The target is the Mop domain of the molybdenum import ATP-binding protein ModC 1 from Bradyrhizobium diazoefficiens.

Target sequence: ASSILNVFRARITASLPHGDAEVTLVLTLETGHSGVPLLARITRRSFDALRLSIGAEVFAEELCGKLGDDG

Starting binder sequence: MSLKELARELVDLLSDENFDKNFKKIMKTAKKIRKLGVKFESLEFDDGSHVDVFISPDGTLNINVVPSKSTLFFLSLSKDGFLSIKLVRR

In silico complex, binder last:
């Protein structure tokens, strides 16, 4: 089996709280290719479960689409 | 199907190493979850995985799927029907 090598190395550079239960994570890609961060809205519970912290290095991937676009 | 059954399906579909092949099934499942009208729900399973379902003020459906302590899937389904799946691994 082959692996997909479109995984991006990234760093959590900020968390933006939304009340007590939710945060938006700002993920900065660890390359010189792009300066556009990825945003992810998650629960505090999910943040704590993975023991995430500002400054943590993670591996990120994104897929997008709309039902019916690919036919 | 209940919310718990739909959430279990998401855990299974996303835990596949080739989950990108399951994109259409994942989107259909997320749309079924949206139709249930859930505002904020947290679900846990016997294997230690969890799923959180919540709605943003702009109407975006957010689903956090945590199949293990090292992987988090961030699903967002816009009101327009666009699904984004973001994955973080430690």
């Amino acid at each position: 089996a082959s692996s997909i090598l479109n995984v991006f190395r990234a760093r959590i550079t900020a968390s933006l709280p939304h009340g007590d239960a939710e945060v938006t994570l700002v993920l900065t890609l660890e390359t010189g290719h792009s300066g556009v961060p990825l945003l992810a809205r998650i629960t505090r519970r999910s943040f704590d479960a993975l023991r995430l912290s500002i400054g943590a290095e993670v591996f990120a991937e994104e897929l997008c689409g709309k039902l019916g676009d690919d036919g | 199907m209940s919310l718990k059954e739909l959430a279990r399906e998401l855990v299974d579909l996303l835990s596949d190493e080739n989950f990108d092949k399951n994109f259409k099934k994942i989107m259909k499942t997320a749309k079924k979850i949206r139709k249930l009208g859930v505002k904020f729900e947290s679900l846990e399973f016997d294997d230690g995985s969890h799923v959180d379902v919540f709605i943003s003020p702009d109407g975006t459906l957010n689903i956090n799927v945590v199949p293990s302590k090292s992987t988090l899937f961030f699903l967002s389904l816009s009101k327009d029907g666009f699904l984004s799946i973001k994955l973080v691994r430690r």

All structures and effects described here come from computational predictions of the interface, not from measurements.

## Variant 1

What does K24->Y + S56->Q + S70->V do to the starting binder?

It is predicted to be tolerated, with little net change. In the binder's second helix, K24 lies against target L67, whereas Y24 hydrogen-bonds to target S2, D69 and D70. The longer Q56 reaches target R41, and loop position 70 still only grazes target L50. Binder N64 loses its hydrogen bond to the target R41 backbone, which may offset these gains. The starting design remains the running best.

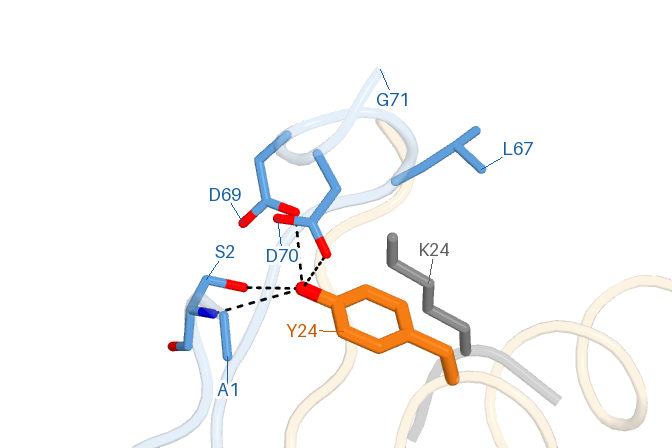
K24->Y near target S2, L67, D69 and D70, with the old side chain gray, the new one orange and target residues blue. Dashes in these pictures mark polar contacts in a single prediction; only those that persist from model to model count as bonds in the text.

## Variant 2

How does the binder respond to M27->K + H50->I + L72->M?

The combination is predicted to be severely damaging and is dropped. Beforehand, binder M27 touches target K66 and L67, H50 meets target R45 and hydrogen-bonds to S46, and L72 rests against target I42, S46 and L50. Afterward, the binder cannot be placed reliably, so there are no new contacts to show which mutation is responsible.

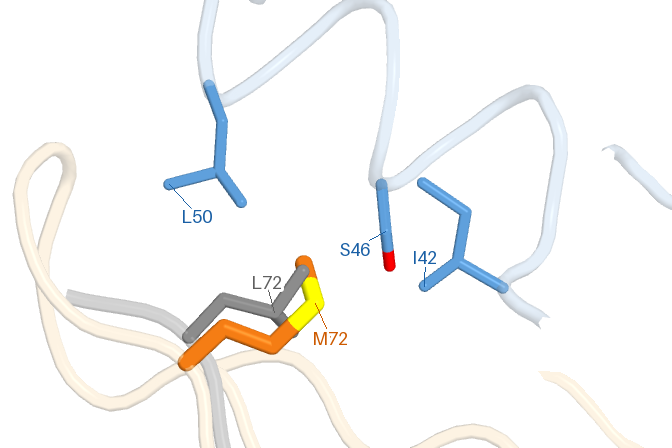
L72->M beside target I42, S46 and L50.

## Variant 3

What about two strand mutations, F40->N + S84->M?

The pair is predicted to be tolerated, making no real difference. Binder F40 covers target A21, E22 and T43, while the smaller, polar asparagine finds no lasting partner. Binder S84 hardly reaches the target, but methionine extends to target E62 and C64. Loss and gain may cancel, and the running best stays the same.

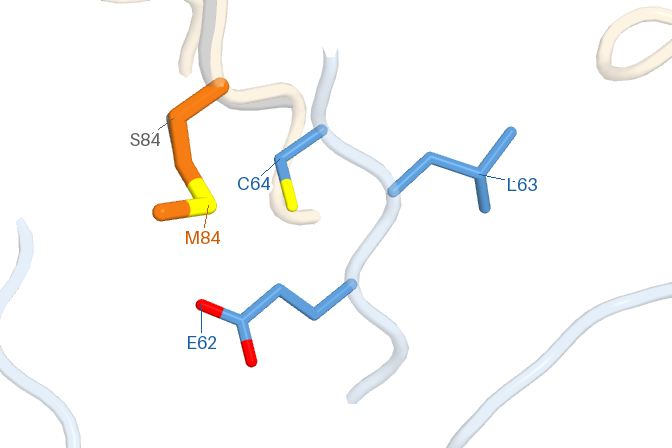
S84->M beside target E62, L63 and C64.

## Variant 4

Where does F19->W + S42->E + K86->I take the design?

This set is predicted to be strongly advantageous. Binder W19 keeps the phenylalanine's contact with target L63, and its larger ring also reaches L5. Binder E42 lies against target R45, which serine only brushed, putting an acid near a positive charge. Binder I86 gives up the lysine's salt bridge to target E62 but still touches that residue and adds L38.

Covering two more target leucines plausibly helps, though no mutation can be credited separately. All three enter the running best.

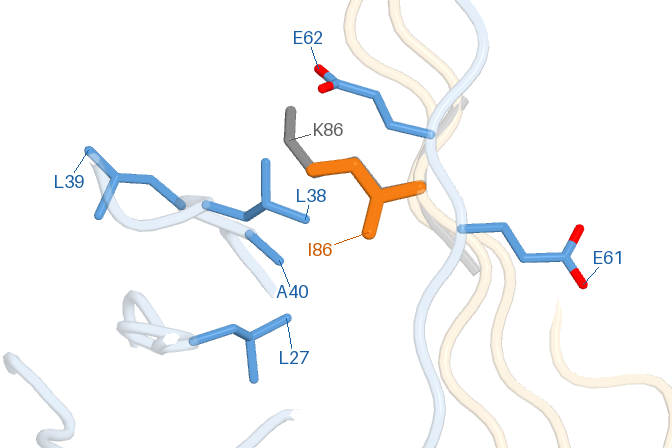
K86->I among target residues including L38 and E62.

## Variant 5

What happens with H50->L alone, in the binder's second strand?

Leucine is predicted to be damaging here and is not kept. It preserves the histidine's contact with target R45 but cannot hydrogen-bond to target S46, and the salt bridge from binder E44 to R45 also disappears. This polar patch seems to prefer a polar partner, which would also fit the outcome of the variant containing H50->I.

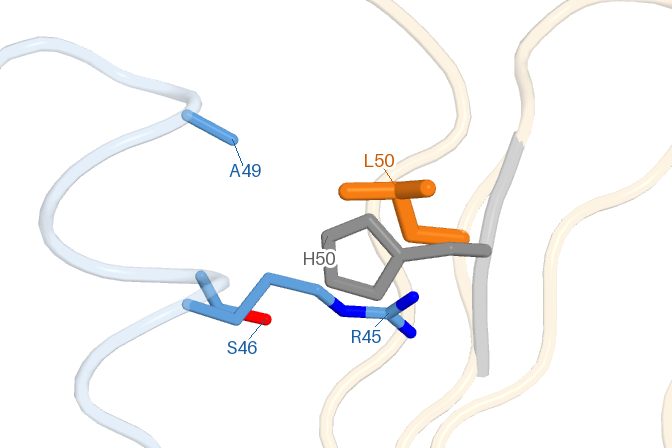
H50->L beside target R45, S46 and A49.

## Variant 6

How does L43->K + N64->Y + K69->I compare with the running best?

The prediction is that it is highly damaging, so it is discarded. Binder N64 normally hydrogen-bonds to target S46 and to the backbone of R41 and T43. Binder L43 bonds to target R45 through its own backbone, and K69 only skims target A49 and L50.

No dependable binding arrangement emerges for the variant. A bulky tyrosine disrupting the asparagine's network is a reasonable suspect, but it is not tested alone.

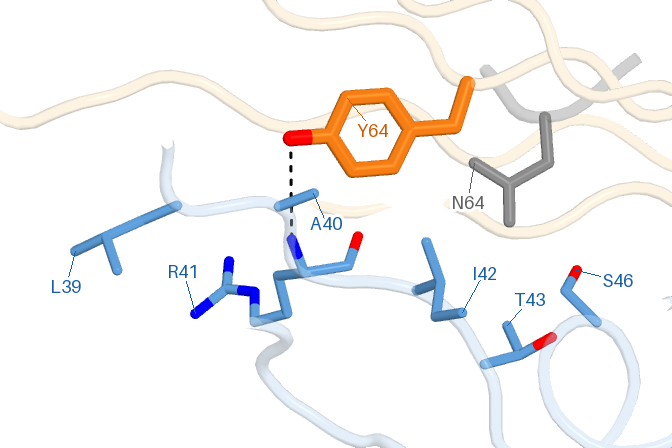
N64->Y near target R41, I42, T43 and S46.

## Variant 7

What should we expect from F54->V + D80->W + I85->V?

Together they are predicted to be damaging, and the running best stands. Binder F54 spans target E22, R41, I42 and T43, of which valine reaches only E22. Binder W80 loses the backbone hydrogen bond that D80 makes to target K66. Binder V85 retains the pairing with target L63, which runs through the two backbones. The changes at 54 and 80 are therefore the likelier causes.

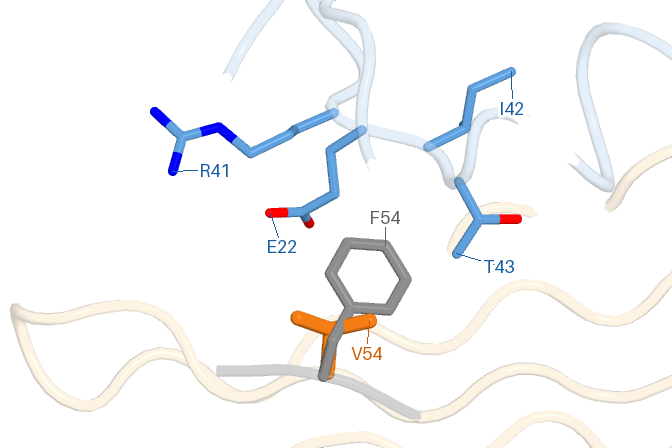
F54->V beside target E22, R41, I42 and T43.

## Variant 8

Does adding one carbon, with V88->I, matter?

It is predicted to be slightly advantageous. In the binder's fifth strand, valine touches target V58, and isoleucine reaches target L27 as well. Binder E44 also gains contact with target R45. Fuller coverage of a hydrophobic patch probably explains the small gain, and I88 joins the running best.

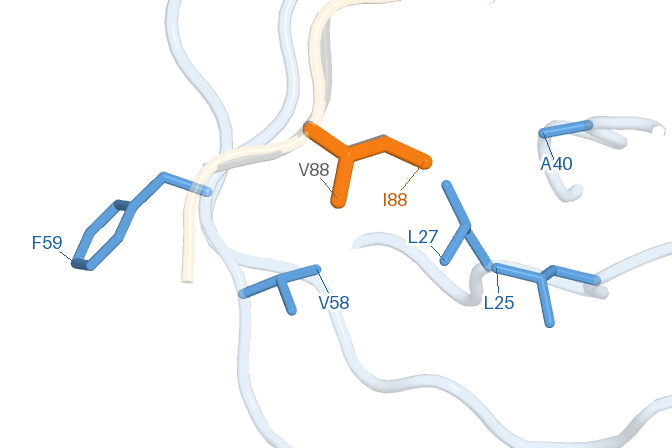
V88->I among target residues including L27 and V58.

## Variant 9

What follows when K21->I + R90->L replaces two positive charges with hydrophobic side chains?

The exchange is predicted to be tolerated but neutral, and is not carried forward. Binder K21 touches target S3, while I21 has no stable contact. At the binder's end, L90 trades the arginine's hydrogen bond to the target L50 backbone for nonpolar contact with L50 and L52. Binder W19 and D20 also shift from target L5 to I4, so the interface seems mostly to swap one contact for another.

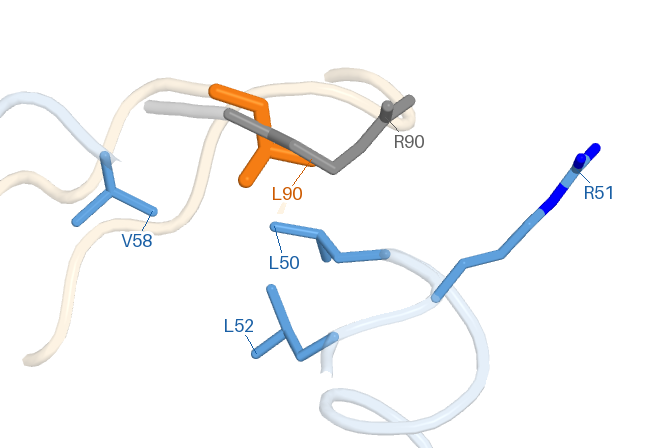
R90->L near target L50, R51, L52 and V58.

## Variant 10

How does P57->E play out in a binder loop near target R41?

Glutamate is predicted to be tolerated, leaving the design about level. Proline scarcely meets target R41, and glutamate makes no persistent contact despite its complementary charge. Binder S56 gains a hydrogen bond to that arginine and binder R89 meets target F59, without evident benefit. The running best keeps its proline.

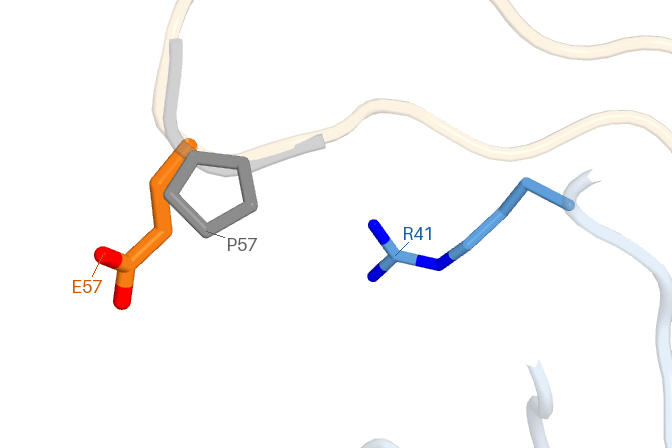
P57->E near target R41.

## Variant 11

What is the effect of the hydroxyl added by F54->Y?

It is predicted to be damaging, so phenylalanine stays. Binder Y54 keeps the ring's contacts with target E22, R41, I42 and T43 and adds a hydrogen bond to the R41 backbone, so the local contacts do not explain the result. Elsewhere, amid some gains, binder W19 and D20 lose target L5, and binder F40 loses target E22. Accommodating the hydroxyl may shift the binder unfavorably.

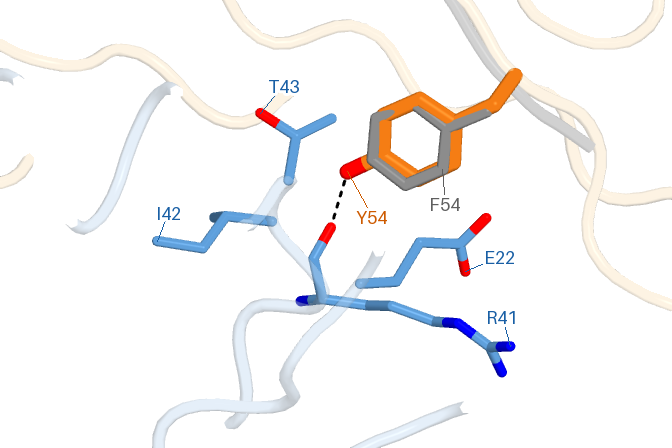
F54->Y beside target E22, R41, I42 and T43.

## Variant 12

How does M27->K behave on its own?

Alone, it is predicted to be tolerated, with no appreciable change, and the running best retains methionine. Binder position 27 leaves target K66 and L67 for G71. Binder K24 moves from target L67 into a salt bridge with D70, perhaps compensating. This points toward H50->I or L72->M as the trouble in variant 2, although the surrounding design now differs.

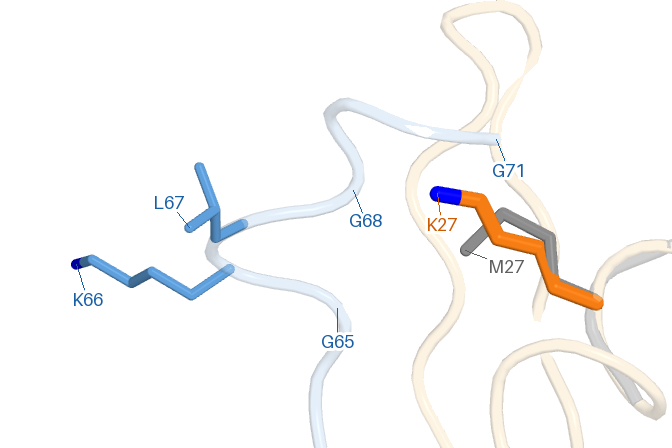
M27->K near target K66, L67 and G71.

## Variant 13

What comes of N64->W + I86->V, which enlarges one side chain and trims another?

A severely damaging effect is predicted, and neither mutation is kept. In the running best, binder N64 hydrogen-bonds to target R41, T43 and S46, and binder I86 touches target L38 and E62. The variant's placement is too uncertain to read contacts from. Both variants with a large aromatic at binder position 64 fare alike, suggesting a tight polar site, though each carries other mutations.

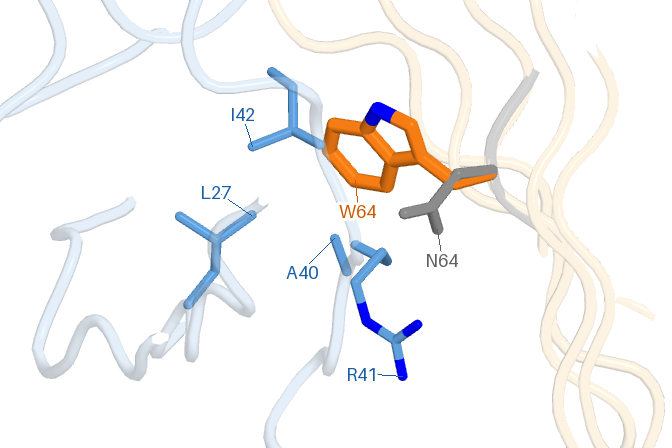
N64->W near target A40, R41 and I42, with the old binder overlaid on the new pose.

## Variant 14

And what does P57->E + L87->K do?

This pair is predicted to be slightly advantageous and becomes the running best. Binder K87 keeps the leucine's backbone pairing and contact with target E61 while adding a salt bridge to it. Binder E57 now forms a salt bridge with target R41, which proline hardly reached. Since P57->E alone changes little, the gain probably comes from the lysine or from the two together.

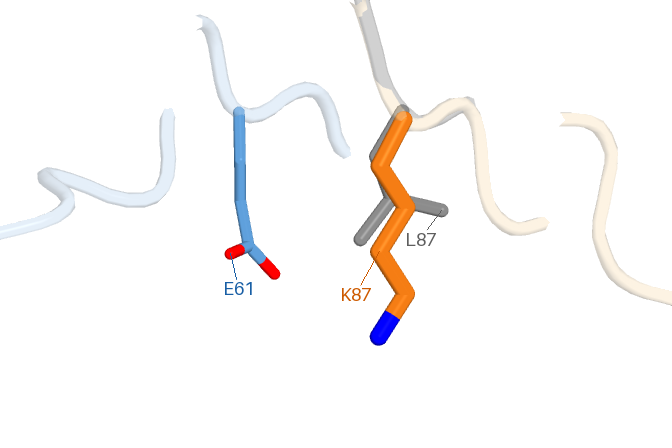
L87->K beside target E61.

## What the target wants

The best design overall carries F19->W + S42->E + P57->E + K86->I + L87->K + V88->I. Its modelled interface is confident, and the set is predicted to be strongly advantageous relative to the start.

Final binder sequence: MSLKELARELVDLLSDENWDKNFKKIMKTAKKIRKLGVKFEELEFDDGSHVDVFISEDGTLNINVVPSKSTLFFLSLSKDGFLSIIKIRR

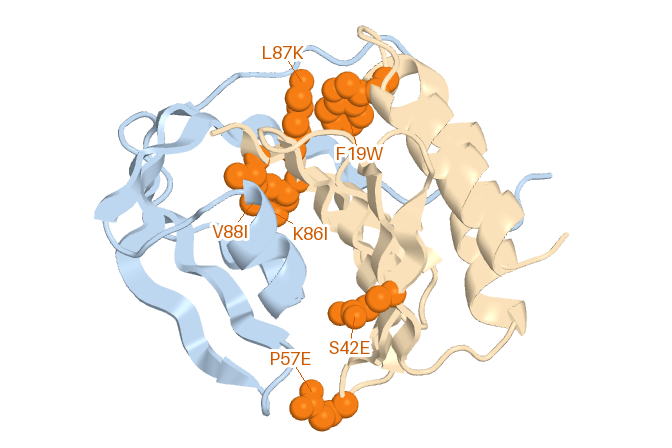
The final complex, with the target pale blue, the binder pale orange and side chains that differ from the start as orange spheres.

The predictions favor a binder strand whose backbone, at positions 83, 85, 87 and 89, pairs with target G65, L63, E61 and F59. Along that strand, the preferred design has isoleucines at 86 and 88 for target L38, L27 and V58, and a positive side chain at 87 for target E61. On the binder helix, aromatics at 19 and 23 cover target L5 and L63 through G65.

Around target R41 through S46, the predictions favor binder phenylalanine at 54, hydrogen-bonding histidine at 50 and compact asparagine at 64, with acids at 42, 44, 52 and 57 facing the target's arginines. They argue against an aliphatic residue at binder position 50, tyrosine or probably valine at 54, and probably any bulky aromatic at 64. Binder positions 21, 24, 27 and 90 appear more forgiving, but the variants that rearrange their contacts bring no predicted gain.